The target is a helix-turn-helix protein from Streptomyces.

Target sequence: MGDQVWEDGDMRAEKPRSYVIEGQWPYAVLDEEAPVAAHYGQEVALRVAEAMKLRGLTQEALARRADLGQVTISRVLQGEVYPDLVTLAKLEQALRADVYPTGLYRVHE

Starting minibinder sequence: SNLSPGERREMFRRELRKLERMIAKAKELMRRAPAVGDDPALANLKQVLPRLQRRYAEVAAMLAAV

Predicted starting complex, target first:
Amino acid sequence: MGDQVWEDGDMRAEKPRSYVIEGQWPYAVLDEEAPVAAHYGQEVALRVAEAMKLRGLTQEALARRADLGQVTISRVLQGEVYPDLVTLAKLEQALRADVYPTGLYRVHE
Amino acid sequence: SNLSPGERREMFRRELRKLERMIAKAKELMRRAPAVGDDPALANLKQVLPRLQRRYAEVAAMLAAV
């Protein structure tokens, strides 16, 4: 029984959308066990989608403007990754919008 | 297992608080979802919210009956 030594040493973070219990990502309710980071990932996805709609940008156009791969934007929008700081900064600059949800942790205390 | 009435009431109150947070989130998301007629996310939320509200009413009734 050693094929699953343990998950804690693997530190494989569950992707944000894996915490969905109701609805469809990003318009979904997340499990109460979800780490606060998953809620941040969801809010980033919502804000990116909202800013793209406001500016009439496709994912391809946003990718070019932000100097990111279109796959990177798709993964952020689909909850497949937790966006890193570089990705967040490029998205905020390209969208001229606050993508990082400052203070969101207070709602999830 | 045999929960005391007090333990059972606390269990139901915890579930109600969880459902309240889920309902509030679903309502927020419905306000933010694109208002496009064929958007599957909005259509899904229109089914999720009443299901959660019915579950809330069910658990509230269970609590009252303890």
């Amino acid at each position: 029984m050693g094929d699953q030594v343990w998950e804690d040493g693997d530190m494989r973070a569950e992707k944000p959308r894996s915490y969905v219990i109701e609805g469809q990502w990003p318009y979904a309710v997340l499990d109460e066990e979800a780490p606060v980071a998953a809620h941040y990932g969801q809010e980033v996805a919502l804000r990116v989608a909202e800013a793209m709609k406001l500016r009439g940008l496709t994912q391809e156009a946003l990718a070019r403007r932000a100097d990111l791969g279109q796959v990177t934007i798709s993964r952020v929008l689909q909850g497949e990754v937790y966006p890193d700081l570089v990705t967040l900064a490029k998205l905020e600059q390209a969208l001229r919008a606050d993508v990082y949800p400052t203070g969101l942790y207070r709602v999830h205390e | 297992s045999n929960l005391s009435p007090g333990e059972r009431r606390e269990m139901f109150r915890r579930e109600l608080r969880k459902l309240e947070r889920m309902i509030a989130k679903a309502k927020e998301l419905m306000r933010r979802a694109p208002a496009v007629g064929d958007d599957p996310a909005l259509a899904n939320l229109k089914q999720v919210l009443p299901r959660l509200q019915r579950r809330y009413a069910e658990v509230a009734a269970m609590l009252a009956a303890v």

All structures and binding outcomes described here are predicted by computation, and none has been measured.

## Candidate 1: A26V

What happens when A26, in the binder's first helix, becomes valine?

Prediction: A26V is favored by the calculation over the starting design. Alanine only grazes the target's V29, and valine does the same, so the contacts do not explain the gain. The change is kept, and this candidate becomes the parent, the best design so far, on which the next change is made.

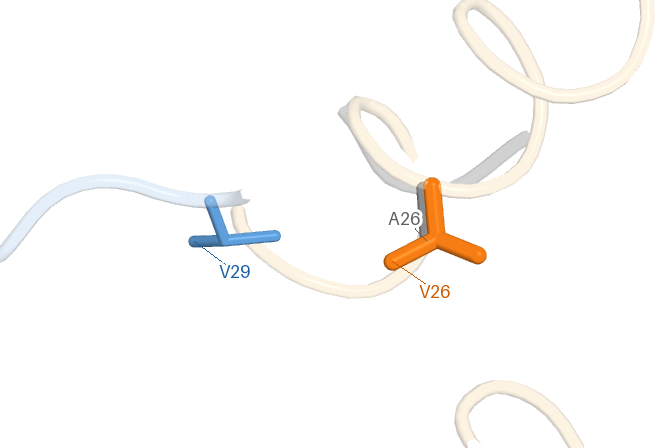
A26V beside the target's V29, with the old side chain in gray, the new one in orange and target residues in blue. In every panel, a dashed line is a polar contact in that particular model; the text counts only contacts that most of the models share.

## Candidate 2: K18I

How does the binder respond to K18I, which trades a charge for a branched hydrocarbon in helix 1?

Prediction: It scores about level with the parent, which stays in place. Lysine rests against the target's E32 without forming a salt bridge, and isoleucine rests there too. The positive charge seems to contribute little, even with an acid close by.

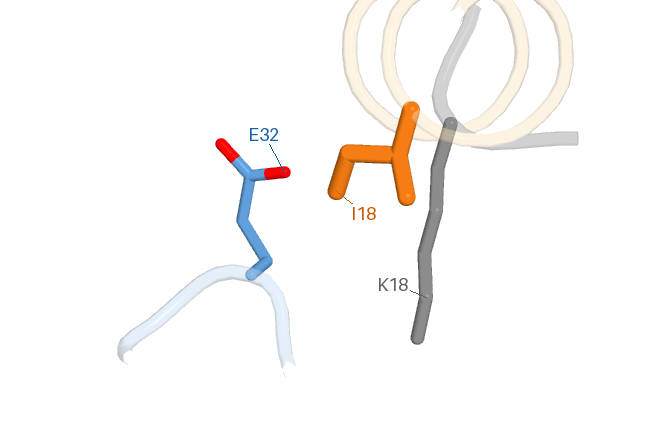
K18I with the target's E32.

## Candidate 3: M22L

Can leucine stand in for methionine in helix 1, as M22L?

Prediction: This candidate is predicted to bind worse and is dropped. Methionine lies against the target's V29, which leucine hardly reaches, and the binder's N44 also loses contact with the target's Q24. Both side chains are hydrophobic, so the likely difference is shape: leucine is shorter and branched.

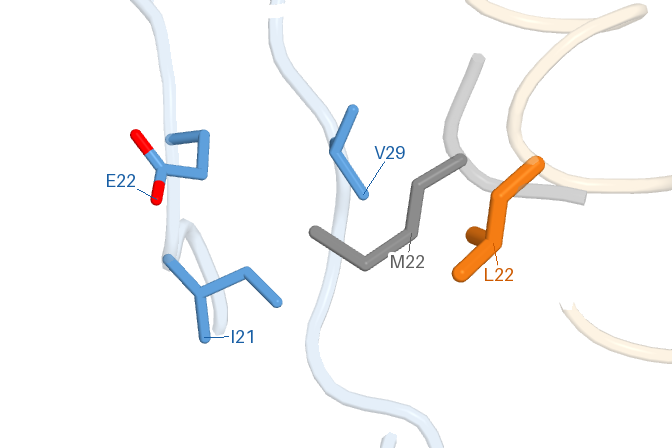
M22L near the target's I21, E22 and V29.

## Candidate 4: D38A

What does D38A do in the loop that follows the binder's first helix?

Prediction: It scores above the parent and replaces it, so the design now carries A26V and D38A. Aspartate has no lasting contact with the target, whereas alanine settles against the target's Y27. The surroundings shift too: the binder's P34 leaves Y27, and its V36 meets the target's A49 and E50. A methyl group is easier to bury against an aromatic ring than a carboxylate, which may let this end of the binder sit more snugly.

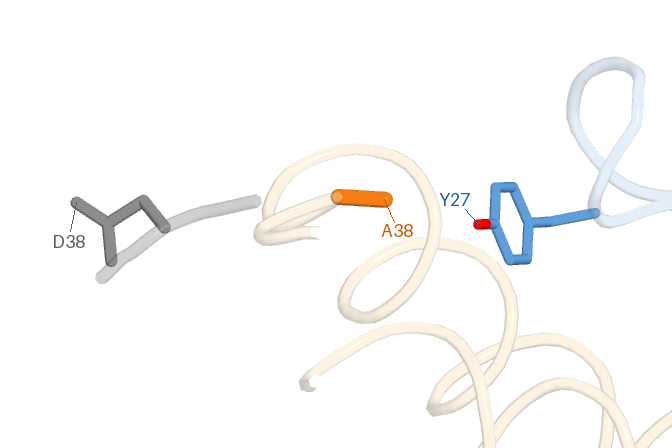
D38A with the target's Y27, the old binder laid onto the new pose.

## Candidate 5: R32H

What follows from R32H, which puts histidine in place of an arginine in helix 1?

Prediction: The change is strongly disfavored by the calculation and is discarded. Arginine forms salt bridges with the target's E43 and E50 and lies along L46, though it also comes near the like-charged R47. Histidine, shorter and mostly neutral, holds no stable contact. The binder's V36 also moves off the target's A49 and onto Y27. Losing the salt bridges is the probable main cost.

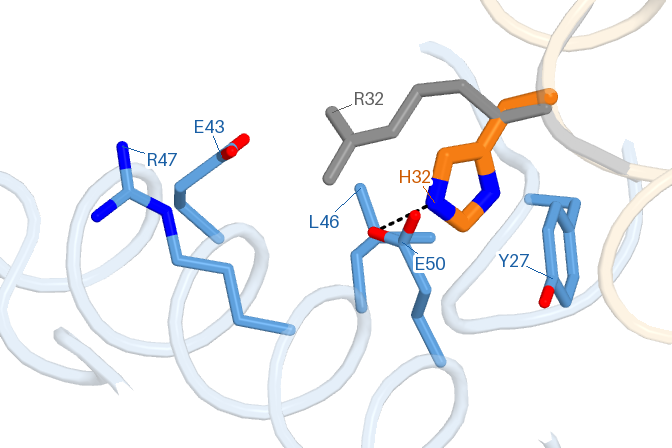
R32H among the target's Y27, E43, L46, R47 and E50.

## Candidate 6: E28M

How does E28M, from an acidic to a neutral side chain in helix 1, compare?

Prediction: It scores about the same as the parent and is not adopted. The binder's glutamate sits near the target's E43, a pairing of like charges. Methionine removes that pairing but finds no lasting contact of its own, while the binder's K25 gains a hydrogen bond to the target's Q42. The repulsion may be mild, perhaps because water screens it.

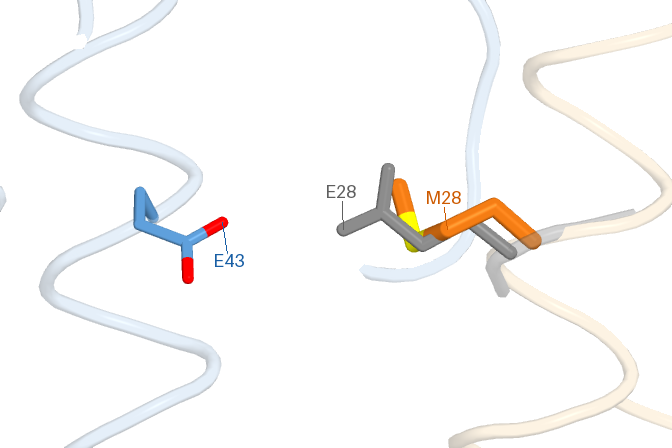
E28M with the target's E43.

## Candidate 7: K18Y

What does an aromatic side chain do in helix 1, with K18Y?

Prediction: The calculation has no clear preference, and K18 stays. In the current parent, lysine only brushes the target's E32. Tyrosine lies against the target's I21, D31 and E32 and hydrogen-bonds to the backbone of L30 and E32. Elsewhere, the binder's V36 lets go of the target's A49, which might offset the gains. A richer set of contacts need not mean better predicted binding.

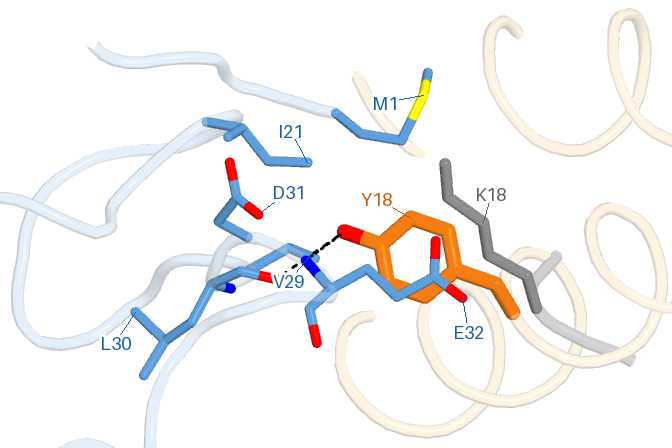
K18Y with the target's M1, I21, V29, L30, D31 and E32.

## Candidate 8: A38N

How does the binder's loop take to a neutral amide, with A38N?

Prediction: A38N is predicted to be harmful, so alanine remains. Asparagine gives up alanine's contact with the target's Y27. The binder's P34 returns to that ring, and its V36 leaves the target's A49 and E50, recreating the arrangement seen with aspartate. Since asparagine is uncharged, removing the charge is probably not the whole benefit of D38A. Size or polarity seems to matter as well.

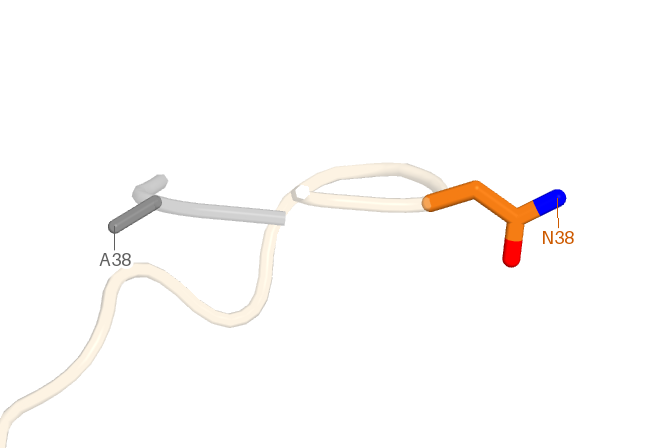
A38N, with the old binder laid onto the new pose and no target residue close enough to be drawn.

## Candidate 9: L29W

What comes of enlarging a hydrophobic residue in helix 1 through L29W?

Prediction: The candidate scores below the parent and is set aside. Leucine nestles against the target's Y27, A28 and L46. Tryptophan keeps those partners, reaches Q42 and hydrogen-bonds to the backbone of A28. The contacts alone do not account for the decline, though a large, rigid ring may fit awkwardly where leucine sits comfortably.

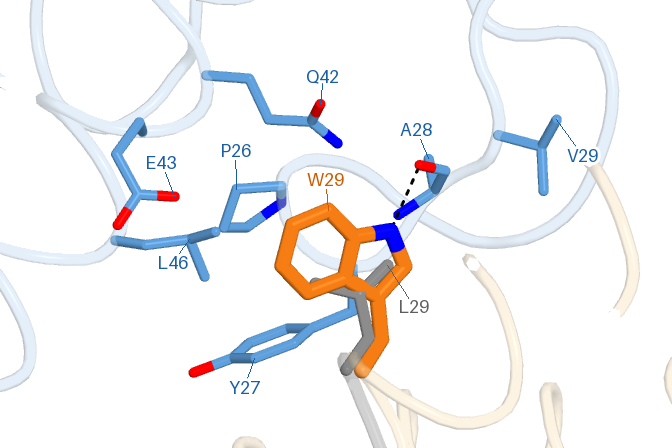
L29W among the target's P26, Y27, A28, V29, Q42, E43 and L46.

## Candidate 10: E28F

How does phenylalanine compare with glutamate in helix 1, as E28F?

Prediction: The change is predicted to be harmless but brings no advantage, and the parent stands. Phenylalanine ends the like-charge pairing with the target's E43 and only skims that residue. The binder's K25 again hydrogen-bonds to the target's Q42, while its L29 loses touch with the target's L46. As with methionine, removing this acid makes no clear difference.

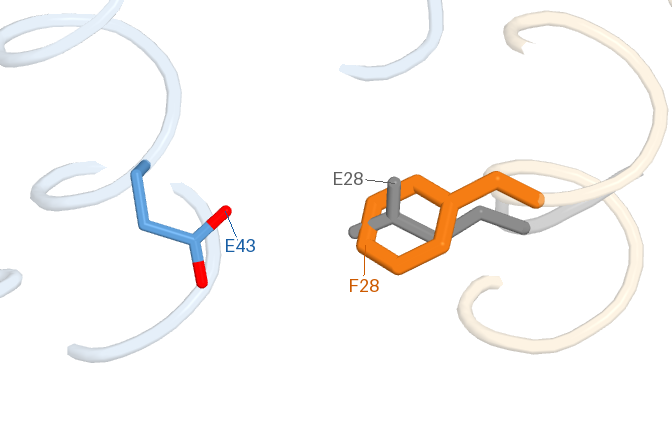
E28F with the target's E43.

## Candidate 11: M22R

What happens when M22R gives this helix 1 position a positive charge?

Prediction: It scores on a par with the parent, so methionine is retained. Arginine preserves the contact with the target's V29, extends to I21 and forms a salt bridge with E32. Taken with leucine's result, this suggests that the position needs a long, flexible chain that can reach V29. The added salt bridge yields no net predicted gain.

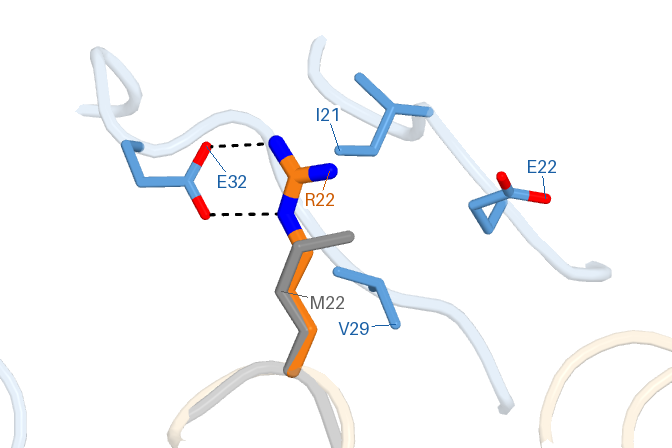
M22R with the target's I21, E22, V29 and E32.

## Candidate 12: A33M

What is the effect of A33M, a longer side chain near the end of helix 1?

Prediction: The binder is predicted to bind worse, and the change is not kept. Methionine touches the target's Y27 just as alanine does, but its neighbors rearrange. The binder's A38 comes off Y27, its V36 comes off the target's A49 and E50, and its P34 meets the target's K53. The extra bulk appears to prop the binder away, undoing the fit that came with D38A.

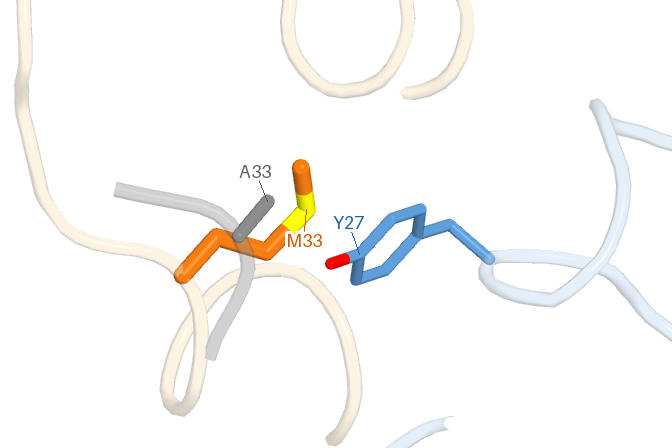
A33M with the target's Y27.

## Candidate 13: K25E

What does reversing a charge in helix 1 do, with K25E?

Prediction: This candidate scores far below the parent and is discarded. Lysine makes only glancing contact with the target's A28, Q42 and E43. With glutamate, the calculation cannot place the binder reliably, so there are no new contacts to interpret. One plausible cause is repulsion from adding an acid near the target's E43 and the binder's own E28. A residue with faint contacts can still matter through its charge.

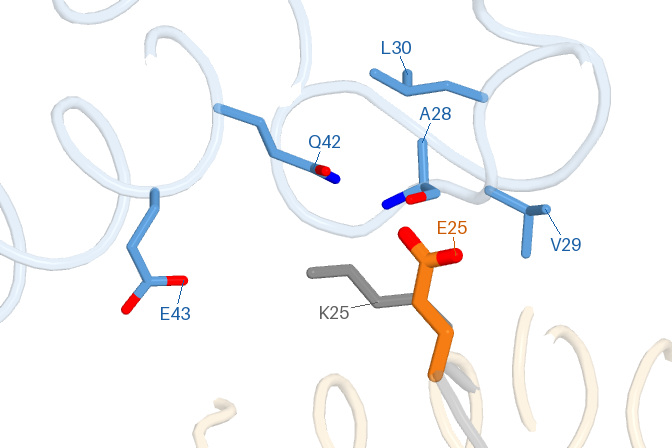
K25E near the target's A28, V29, L30, Q42 and E43, with the variant laid onto the parent's pose.

## Candidate 14: V26A

What happens when V26A restores the original alanine in helix 1?

Prediction: The calculation finds little to choose between them, and valine stays. Either residue just grazes the target's V29. The earlier advantage of valine does not show with A38 present, so its contribution to the current parent is uncertain.

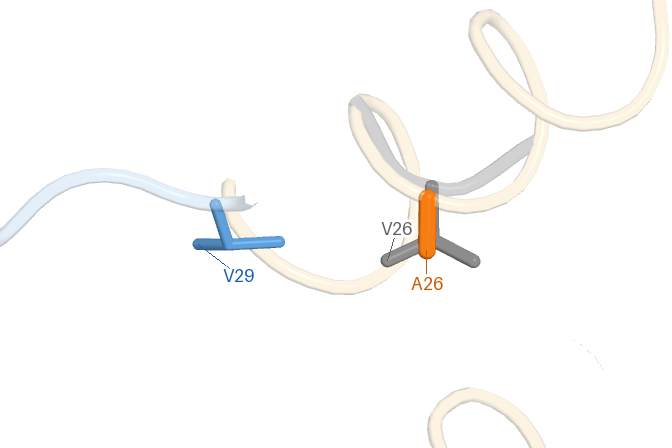
V26A with the target's V29.

## Candidate 15: K18H

How does histidine fare in helix 1, as K18H?

Prediction: The change is predicted to be neutral and is not carried forward. Histidine leans on the target's E32, which lysine only brushes. Lysine, isoleucine, tyrosine and histidine all give similar results despite their different chemistry, which suggests a tolerant position at the rim of the interface.

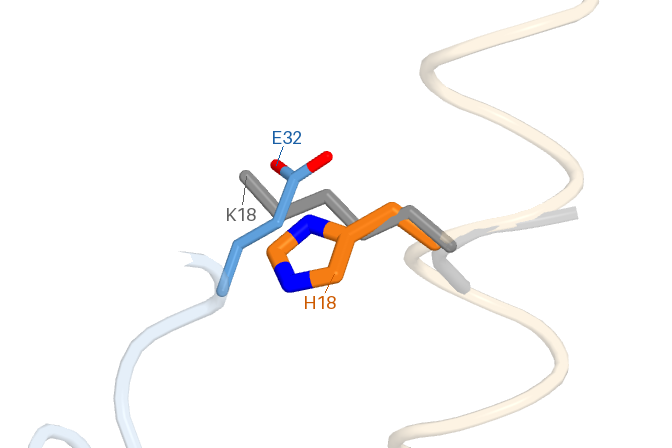
K18H with the target's E32.

## Candidate 16: R32W

Can tryptophan take arginine's place in helix 1, as R32W?

Prediction: It is predicted to bind far worse, so arginine remains. Tryptophan covers the target's Y27, L46, R47 and E50, but cannot form arginine's salt bridges to E43 and E50. The binder's V36 again swaps the target's A49 for Y27. Histidine loses contact and tryptophan keeps plenty, yet both fare badly, which points to a need for a long, positively charged side chain.

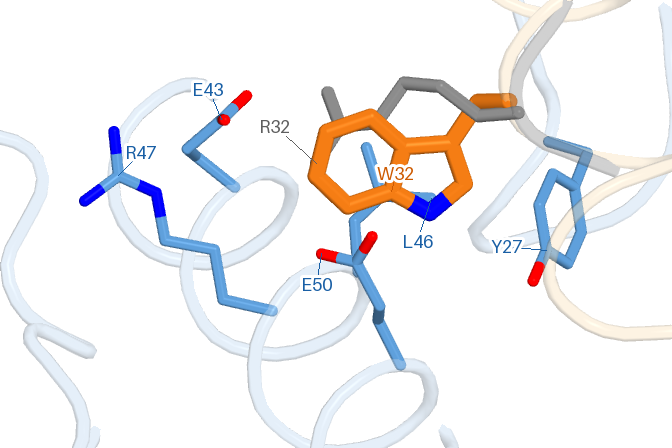
R32W among the target's Y27, E43, L46, R47 and E50.

## Candidate 17: A38Y

What does A38Y, an aromatic ring in the binder's loop, bring?

Prediction: A38Y is disfavored by the calculation and is dropped. Tyrosine loses alanine's hold on the target's Y27 and finds no other stable partner, and the binder's V36 parts from the target's A49 and E50. Aspartate, asparagine and tyrosine all lack these contacts, so the close fit seems to depend on a small, nonpolar residue here.

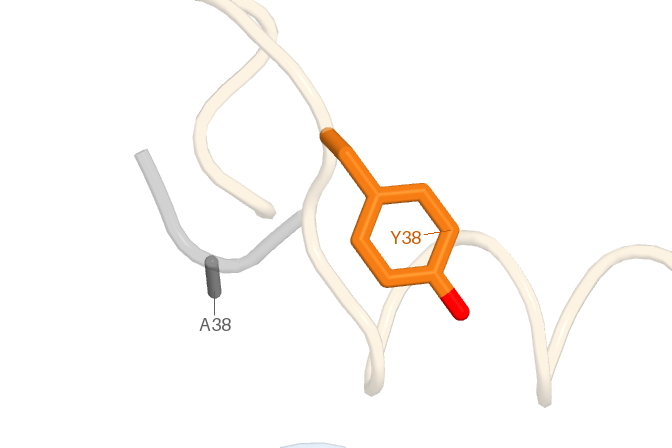
A38Y, with the old binder laid onto the new pose and no target residue near enough to be drawn.

## Candidate 18: N44Q

What follows from lengthening an amide in the binder's second helix, with N44Q?

Prediction: It scores roughly even with the parent, which is retained. Asparagine rests against the target's Q24. Glutamine instead lies against G23 and hydrogen-bonds to its backbone. This looks like a fair exchange of contacts along the same target loop.

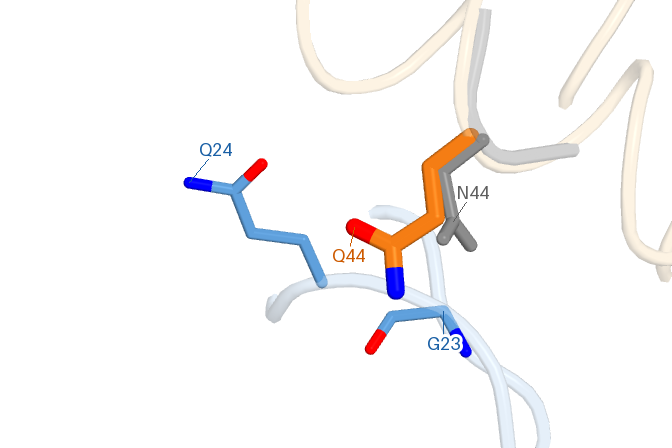
N44Q with the target's G23 and Q24.

## Candidate 19: L45T

How does a smaller, polar residue compare in helix 2, with L45T?

Prediction: The change is predicted to be very harmful and is not kept. Leucine presses against the target's Y27. Threonine still touches it and hydrogen-bonds to the backbone of the target's Q24 and Y27, while the binder's A41 and L42 gain contact with Q24 and Y27, respectively. However, the binder's A33 loses Y27, and its V36 loses the target's A49 and E50. The smaller side chain probably shifts the binder, and the hydrogen bonds do not seem to repay the lost hydrophobic fit.

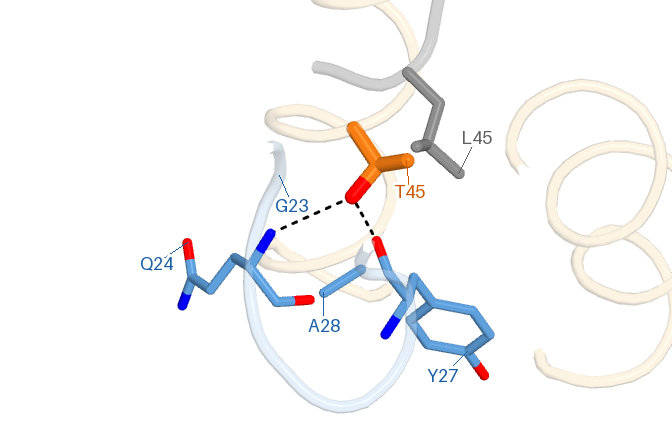
L45T with the target's G23, Q24, Y27 and A28.

## The resulting design

The best design overall is candidate 4, which carries A26V and D38A. It is predicted to bind far better than the starting design, and its interface is modelled with confidence.

Final sequence: SNLSPGERREMFRRELRKLERMIAKVKELMRRAPAVGADPALANLKQVLPRLQRRYAEVAAMLAAV

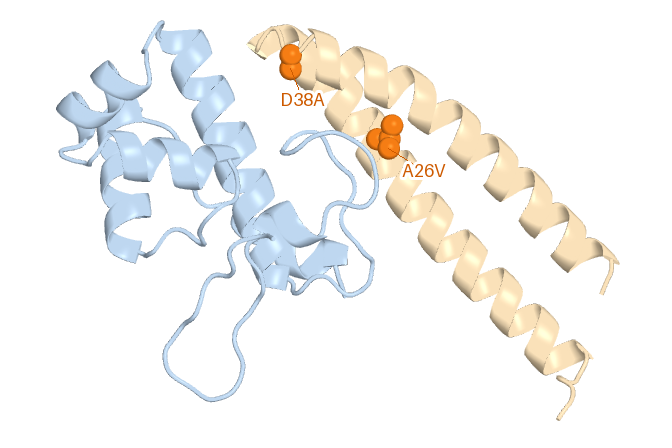
The whole final complex, with the target in pale blue, the binder in pale orange and the side chains that differ from the start as orange spheres.

## What this target wants from a binder

The predictions favor a close hydrophobic fit around the target's Y27, supplied by the binder's L29, A33, A38, A41 and L45. They prefer leucine at 29 and 45 and alanine at 33 and 38, an arrangement that also lets the binder's V36 rest on the target's A49 and E50. Extra bulk at 29, 33 or 38, a polar residue at 38 and threonine at 45 are all disfavored, even where they add hydrogen bonds.

Facing the target's acidic helix, the predictions strongly favor arginine at binder position 32, bridging E43 and E50, and lysine over glutamate at 25. Position 22 appears to need a long, flexible side chain that reaches the target's V29. The binder's V48 and R51 meet the target's E22 in the model, but they, like V36 and A41, remain untested.

Binder positions 18, 28 and 44 tolerate the changes tried, and the preference for valine at 26 is uncertain. The predictions favor preserving the fit around the target's Y27 and the charge pairing with its E43 and E50 over adding contacts at the edges.